# Editing a minibinder against an HPP family protein

The target was an HPP family protein from *Pseudonocardia oceani*, and the sequence used may represent a single domain of it.

Target sequence: MRARDVMTAPVLSARAHWPVARAAALMLRSGFTALPVVDEQDRLLGLVTEGDVLADRLLTGGRMRHSVSEVMTVDVLTAPPQLDLAALTRRLVAGGRRVVPVVEHGRLVGIVTRHDLLGTAPDGS

Starting binder, 93 residues: GMSFAELYRTLEPEELRELFFRRYRVFEEIVEEAKSAEALREEIEDYRIQEALYRRILRNRRFPSRRARELVELLLAIAAIGRRELEEILAAQ

In silico complex, binder last:
């Protein structure tokens, strides 16, 4: 099995120029706690998470009118669609990540969460 | 409902008081800068989103400490009071 076989697609994503409130609202409506951030061509720019929003409120604190680009993580480890499940699991679990974006030819094509990996595990694991 | 002053009087640790003042200052800026009903509605919606986010975090997340949870509970209380205060200002127009 490979990343493309287990990934969530199509991907809900955010834009760098959005107010943080818009990204937070999308997380709330969708149930996701992280959104990939893309440009007009669906190229990955970063990842914005519930934790990023919370950290901003606790530490620096402004209005939620800041742009997504101001709170997002830009150094994001990604996976190609053909990445095998063992390598994908190592990127998610060993690195302490909750989400790995799947990128093909520079474009976002999906995301993999720990929930996606549990769907591939035998019951009782 | 509880006011900002009433909430402040319940806060003991310096860390909670510092967070309160940082967020309360933002509320004062919003009141000073909101020039129209449309601007007030936008700020009210921002507070509603914050409230919903903090409620989800408190419901679904394990915290590394009791203090970390208390900080989020304070953020929720401040957002709820701020939203209500702005709603009262809007209604008075």
């Amino acid at each position: 099995m490979r990343a493309r076989d287990v990934m969530t697609a199509p991907v809900l994503s955010a834009r760098a120029h959005w107010p943080v409130a818009r990204a937070a609202a999308l997380m709330l409506r969708s149930g996701f706690t992280a959104l990939p951030v893309v440009d007009e061509q669906d190229r990955l720019l970063g990842l914005v998470t519930e934790g990023d929003v919370l950290a901003d409120r606790l530490l620096t604190g402004g209005r939620m009118r800041h742009s997504v680009s101001e709170v997002m993580t830009v150094d994001v480890l990604t996976a190609p669609p053909q990445l095998d499940l063992a390598a994908l699991t190592r990127r998610l679990v060993a690195g302490g990540r909750r989400v790995v974006p799947v990128v093909e030819h520079g474009r976002l094509v999906g995301i993999v969460t720990r929930h996606d990996l549990l769907g591939t595990a035998p019951d009782g694991s | 409902g509880m006011s900002f002053a009433e909430l402040y009087r319940t806060l003991e640790p310096e860390e909670l008081r510092e967070l309160f003042f940082r967020r309360y200052r933002v509320f004062e800026e919003i009141v000073e800068e909101a020039k129209s009903a449309e601007a007030l509605r936008e700020e009210i919606e921002d507070y509603r989103i914050q409230e919903a986010l903090y409620r989800r975090i408190l419901r679904n997340r394990r915290f590394p400490s009791r203090r970390a949870r208390e900080l989020v509970e304070l953020l929720l209380a401040i957002a709820a009071i701020g939203r209500r205060e702005l709603e009262e200002i809007l209604a008075a127009q």

The site on the target combined hydrophobic helical surfaces (Ala21 to Leu28, and Val53, Leu54 and Leu58) with the charged Glu50 and Arg57 and a loop bearing Gly61, Arg63, Met64 and Arg65. The binder faced it with helices 2, 3 and 4.

All structures and binding outcomes here were computed by a prediction model, and none was measured experimentally. Each trial edited the binder and was compared with the incumbent, the best design up to that point.

## Trial 1: L19W

Leu19, in binder helix 2, only grazed the target's Arg57 and Leu58. With tryptophan there, predicted binding was essentially unchanged, and the starting design remained the incumbent. Trp19 hydrogen-bonded to the backbone of target Leu58, while binder Arg22 lost its bond to that residue and Arg23 switched partners. The gains and losses may have cancelled.

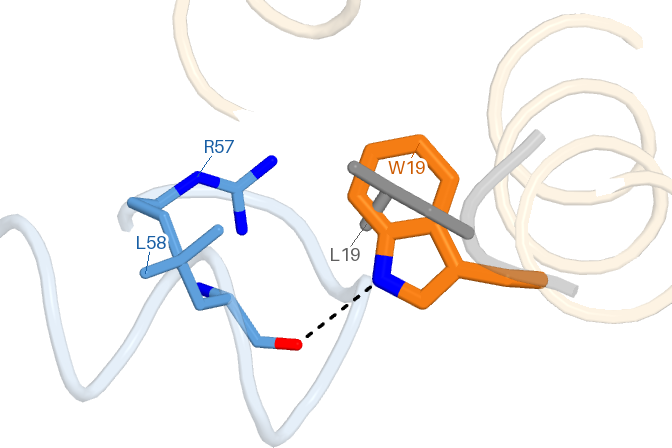
L19W beside target Arg57 and Leu58, with the old side chain gray, the new one orange and target residues blue. Throughout, dashed lines are the polar contacts of just the one model drawn; the discussion ignores those that don't recur across predictions.

## Trial 2: E42H and E43K

In binder helix 3, Glu42 formed a salt bridge with target Arg65, and Glu43 with both Arg63 and Arg65. Predicted binding became far weaker, and the pair was discarded. The model could not place the variant reliably. Removing neighboring negative charges and adding a positive one near arginines plausibly hurt, but neither edit could be blamed individually.

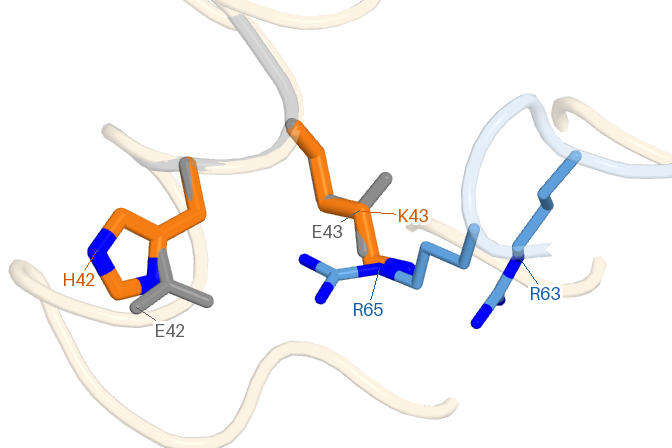
E42H and E43K, overlaid on the incumbent's pose, near target Arg63 and Arg65.

## Trial 3: E43P

Proline replaced the binder's Glu43, the salt-bridge partner of target Arg63 and Arg65. The edit was predicted to be very harmful. Pro43 merely brushed Arg63, and binder Ile49 lost its packing against target Ala21 and Ala25. Proline lacks the backbone NH that a helix needs, so distortion of helix 3 may have mattered more than the lost charge.

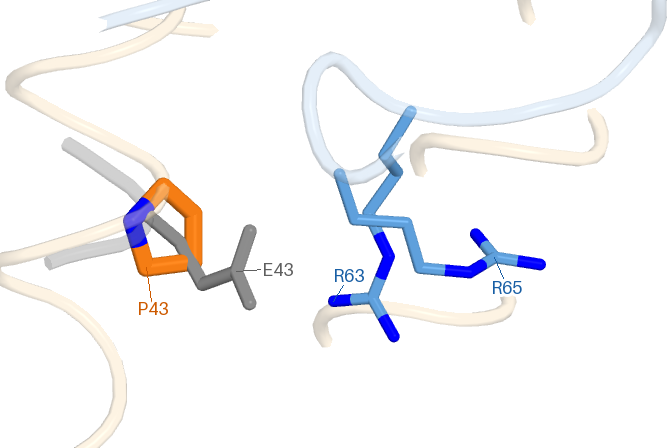
E43P with target Arg63 and Arg65.

## Trial 4: R23H and Q50D

Binder Arg23, in helix 2, rested on target Gly61 and hydrogen-bonded to the Gly62 backbone, but lay near the like-charged Arg57. Binder Gln50, in helix 3, leaned on target Met64. The variant was superior by the score and became the incumbent.

His23 packed against Arg57 and Gly61 and hydrogen-bonded to the Arg57 backbone, while Asp50 formed a salt bridge with Arg57. Binder Tyr54 gained contact with target Leu54, although Glu33 and Glu43 lost their bridges to target Arg63. Friendlier surroundings for Arg57 probably helped, but this trial could not divide the credit between the edits.

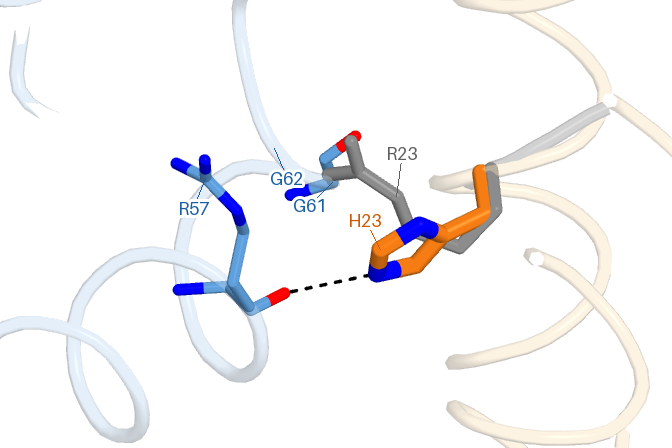
R23H among target Arg57, Gly61 and Gly62.

## Trial 5: I49W

Ile49, in binder helix 3, sat against target Ala24 and Ala25. Tryptophan made predicted binding much weaker. Trp49 touched Ala25 and Leu28 but no longer Ala24. Small alanines let helices approach closely, and the bulky indole probably did not fit that spacing.

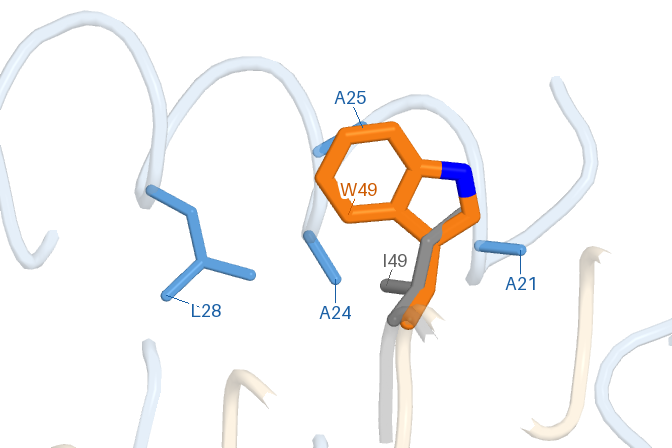
I49W facing target Ala21, Ala24, Ala25 and Leu28.

## Trial 6: Y54F

The binder's Tyr54, in helix 3, lay against target Leu54 and Arg57. Phenylalanine proved far inferior by the score, and no dependable complex was modelled. Only a hydroxyl group had been removed, which suggested that it mattered, though the tyrosine's packing contacts did not explain why.

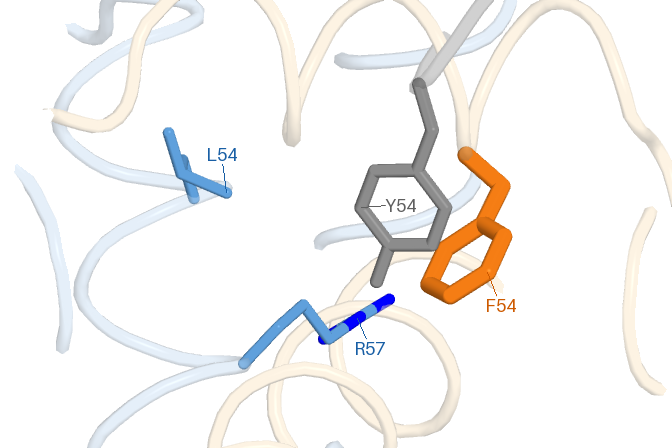
Y54F, overlaid on the incumbent's pose, with target Leu54 and Arg57.

## Trial 7: H23F

Binder His23 hydrogen-bonded to the backbone of target Arg57 and packed against Arg57 and Gly61. The change to phenylalanine was predicted to be harmful. Phe23 lay on Gly61 and Gly62, out of contact with Arg57, and binder Arg22 and Tyr54 also lost packing. Salt bridges gained elsewhere did not compensate. A ring without polar atoms apparently could not hold histidine's place.

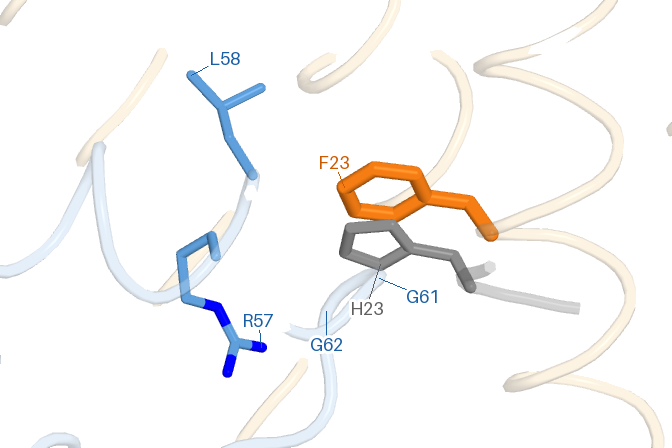
H23F near target Arg57, Leu58, Gly61 and Gly62.

## Trial 8: L19M and D46E

In the incumbent, Leu19 packed against target Leu58, and Asp46, in helix 3, made only glancing contact with target Ala21. Predicted binding was weaker with the two edits. Met19 kept the Leu58 contact, and Glu46 both packed against Ala21 and formed a salt bridge with target Arg65. These seemingly favorable contacts did not account for the decline.

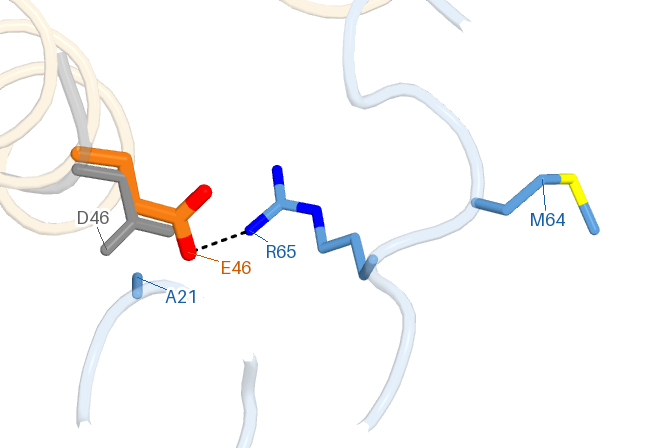
D46E with target Ala21, Met64 and Arg65.

## Trial 9: R56S

Arg56, in binder helix 3, hydrogen-bonded to the backbones of target Met27 and Phe32, packed against Leu28 and formed a salt bridge with Glu50. The serine variant was inferior by the score. Ser56 hardly reached Leu28 or Glu50, and although binder Arg61 took up a bridge to Glu50, the backbone bonds were gone. Serine was probably too short to stand in for arginine.

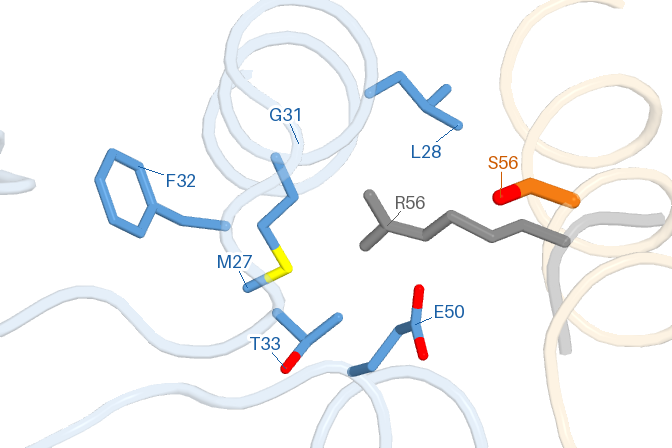
R56S with target Met27, Leu28, Phe32 and Glu50.

## Trial 10: R22S and D46Q

Binder Arg22, in helix 2, hydrogen-bonded to the backbone of target Leu58 and lay along Thr60 and Gly61. Binder Asp46 just skimmed target Ala21. Together the edits weakened predicted binding. Ser22 kept only a faint contact with Gly61, whereas Gln46 packed against Ala21 and Met64. Losing the arginine's reach was a plausible cause, but it was not tested alone.

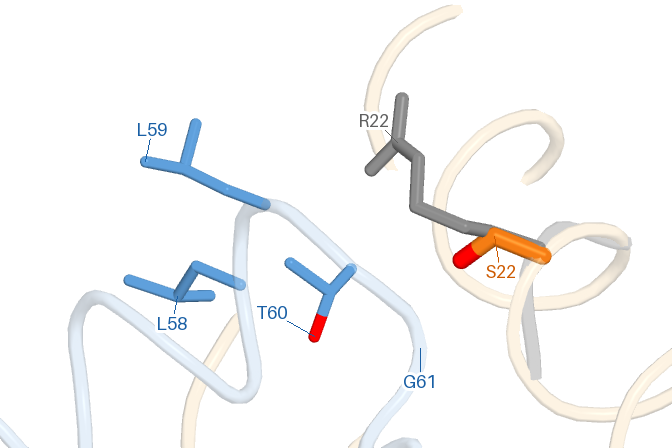
R22S beside target Leu58, Leu59, Thr60 and Gly61.

## Trial 11: L19A and L71Y

Binder Leu19 rested on target Leu58, which Leu71 of binder helix 4 scarcely reached. This pair was predicted to be harmful. Tyr71 packed against Leu58, but Ala19 had no lasting contact, and binder Arg22 and His23 lost some of their packing. Covering Leu58 from helix 4 may not have made up for a looser helix 2.

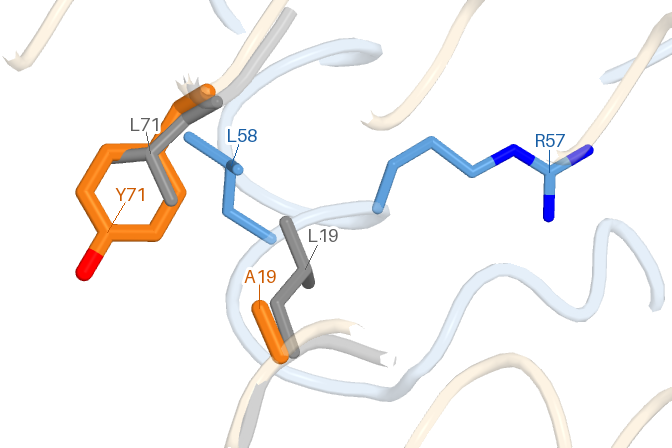
L19A and L71Y around target Arg57 and Leu58.

## Trial 12: I30V and E43K

By this stage binder Ile30, in helix 2, had no persistent target contact, and Glu43 only brushed target Arg65. The edits were predicted to be harmless, but offered no gain and were not kept. Val30 stayed clear of the target, and Lys43 grazed Met64. Tolerance of lysine here pointed toward E42H, or the combination, in trial 2, although Glu43 had been more engaged in that earlier design.

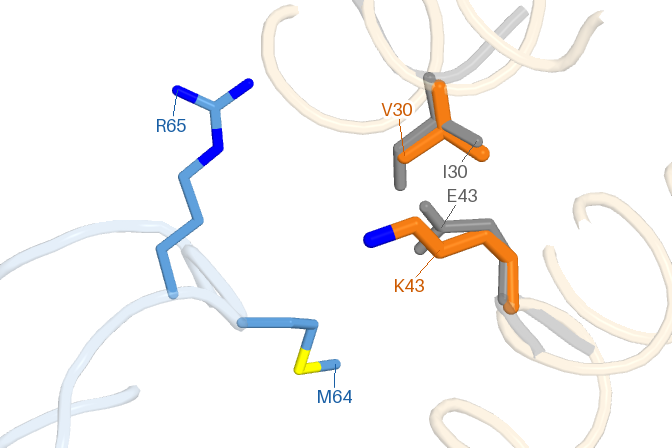
I30V and E43K with target Met64 and Arg65.

## Trial 13: D50N

Binder Asp50 formed a salt bridge with target Arg57. Its neutral counterpart, asparagine, left predicted binding about level, and the incumbent stood. Asn50 made only slight contact with Arg57, while binder Glu33 regained its bridge to target Arg63. The Asp50 bridge thus seemed dispensable, hinting that His23 had contributed more in trial 4.

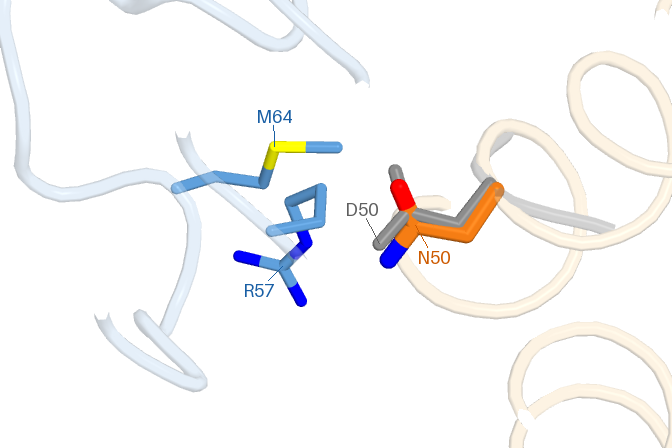
D50N with target Arg57 and Met64.

## Trial 14: R61W

Arg61, in the binder loop after helix 3, made no consistent contact with the target. With tryptophan, predicted binding was stronger, and this variant became the incumbent. Trp61 hydrogen-bonded to target Glu50 and packed against Glu50, Gly51 and Leu54. Glycine leaves room for a broad ring, so the indole probably covered unused surface while its NH found a polar partner.

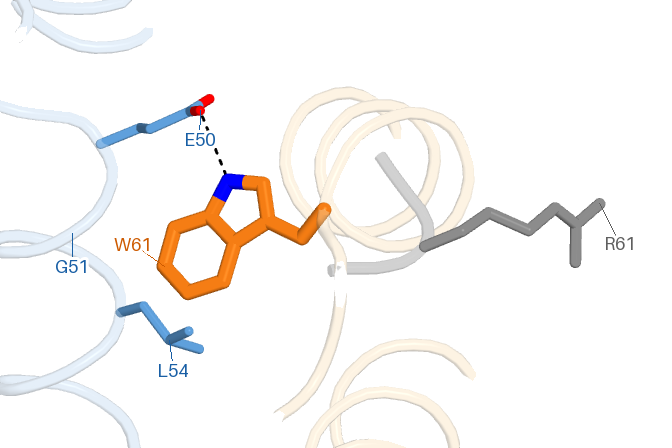
R61W against target Glu50, Gly51 and Leu54.

## Trial 15: L53E

The binder's Leu53, in helix 3, nestled against target Leu28 and Val53. Glutamate was predicted to be severely harmful, and the model found no trustworthy binding position. The likely reason was the cost of stripping water from a charged group to bury it among hydrophobic side chains.

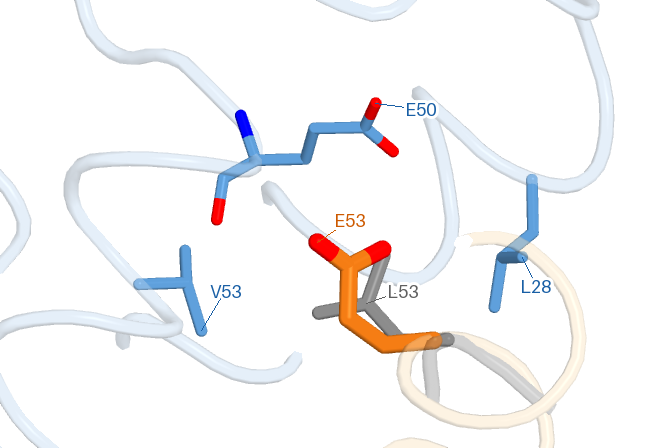
L53E, overlaid on the incumbent's pose, with target Leu28, Glu50 and Val53.

## Trial 16: H23N

Asparagine replaced binder His23, which touched target Arg57 and Gly61 and hydrogen-bonded to the Arg57 backbone. The result was inferior by the score. Asn23 bonded to the backbones of Arg57 and Leu58 but no longer packed against Arg57. Binder Arg22 lost its bond to Leu58, and new target contacts from Phe4 and Leu7 did not offset the losses. Taken with H23F, this suggested that histidine suited the position by combining ring packing with hydrogen bonding.

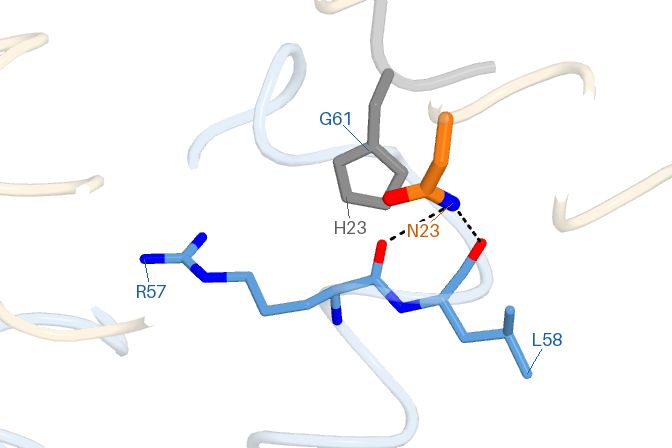
H23N near target Arg57, Leu58 and Gly61.

## Trial 17: D46L

Binder Asp46 now lay against target Met64. Leucine made no appreciable difference to predicted binding and was not adopted. Leu46 touched Ala21 and Met64 only lightly, consistent with a peripheral position where charge counted for little.

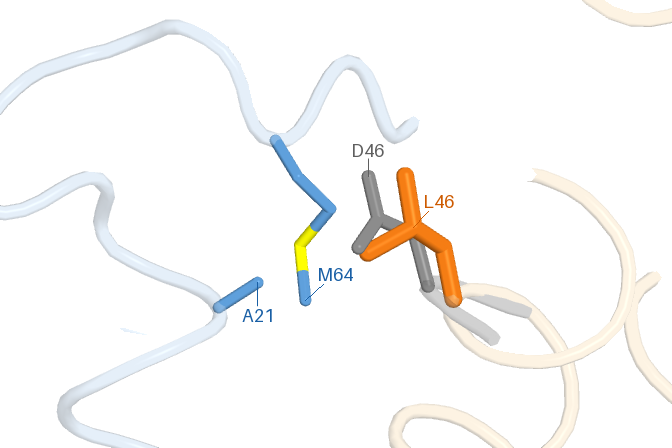
D46L with target Ala21 and Met64.

## Trial 18: L53D and Y54R

Binder Leu53 packed against target Leu28 and Val53, and binder Tyr54 against target Leu54 and Arg57. Predicted binding fell drastically, and the variant could not be positioned with confidence. Aspartate presumably brought charge into the hydrophobic patch, while arginine would have faced the like-charged Arg57. Both positions had been sensitive to single edits, so either change might have sufficed.

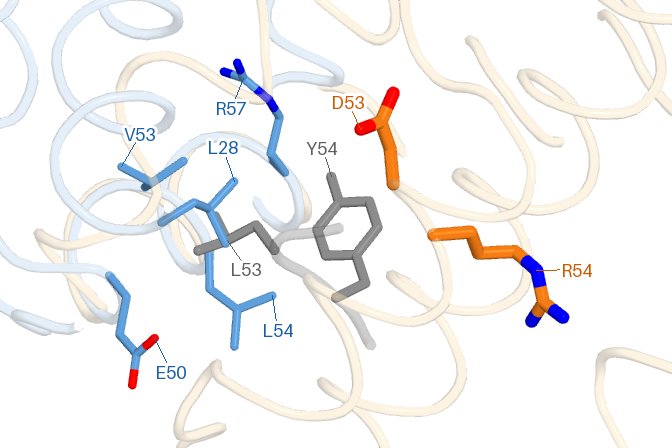
L53D and Y54R, overlaid on the incumbent's pose, with target Leu28, Val53, Leu54 and Arg57.

## Trial 19: D46E and R56W

Binder Asp46 touched target Met64, while binder Arg56 engaged Leu28, Glu50 and the backbones of Met27 and Phe32. The variant was far inferior by the score. Glu46 packed against Ala21, and Trp56 against Leu28, Thr33 and Glu50, without the arginine's hydrogen bonds or salt bridge. As with R56S, losing those polar interactions was a likely cause, though D46E may have contributed.

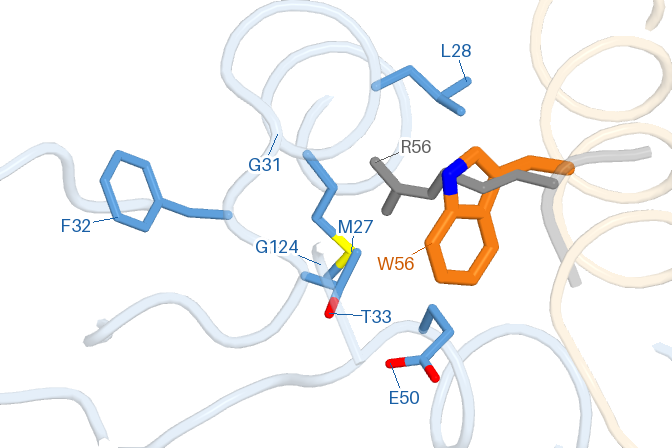
R56W among target Met27, Leu28, Phe32, Thr33 and Glu50.

## The final design

The best design came from trial 14 and carried R23H, Q50D and R61W. Its predicted binding was far stronger than that of the starting design, and its interface was modelled with confidence.

Final sequence: GMSFAELYRTLEPEELRELFFRHYRVFEEIVEEAKSAEALREEIEDYRIDEALYRRILRNWRFPSRRARELVELLLAIAAIGRRELEEILAAQ

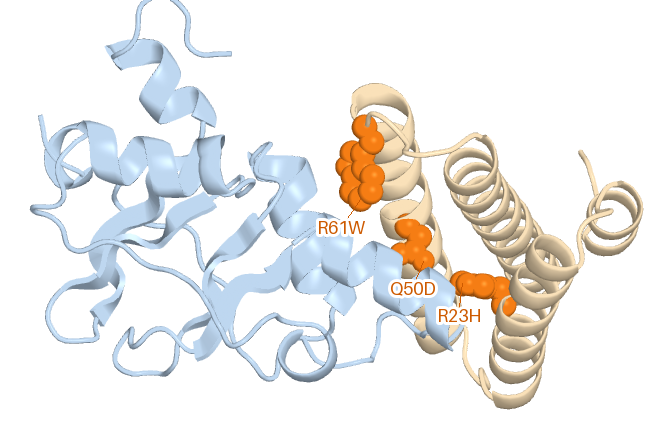
The final complex, with the target pale blue, the binder pale orange and the side chains that differ from the start as orange spheres.

## What the target wants from a binder

The predictions favored a closely fitted helix 3. Binder position 49 suited a compact hydrophobic side chain against the target's alanines, position 53 a hydrophobic one against target Leu28 and Val53, and position 54 tyrosine against target Leu54 and Arg57. Position 56 suited arginine, which reached both target Glu50 and the backbones of Met27 and Phe32.

Around this core, the predictions favored tryptophan at binder position 61, over target Gly51 and Leu54, and histidine at 23, beside target Arg57. Arginine at 22 also appeared useful, though the evidence came from a paired edit. Binder positions 19, 30, 43, 46 and 50 each tolerated a substitution, and several salt bridges at the rim seemed optional.

The changes to avoid were bulk at binder position 49, negative charge at 53, loss of the hydroxyl at 54, loss of arginine at 56, proline within helix 3, and removal of the acidic residues at 42 and 43 together. Added contacts alone did not ensure stronger predicted binding. The favored designs kept the core intact and fitted side chains to the shape and polarity of the surface beside it.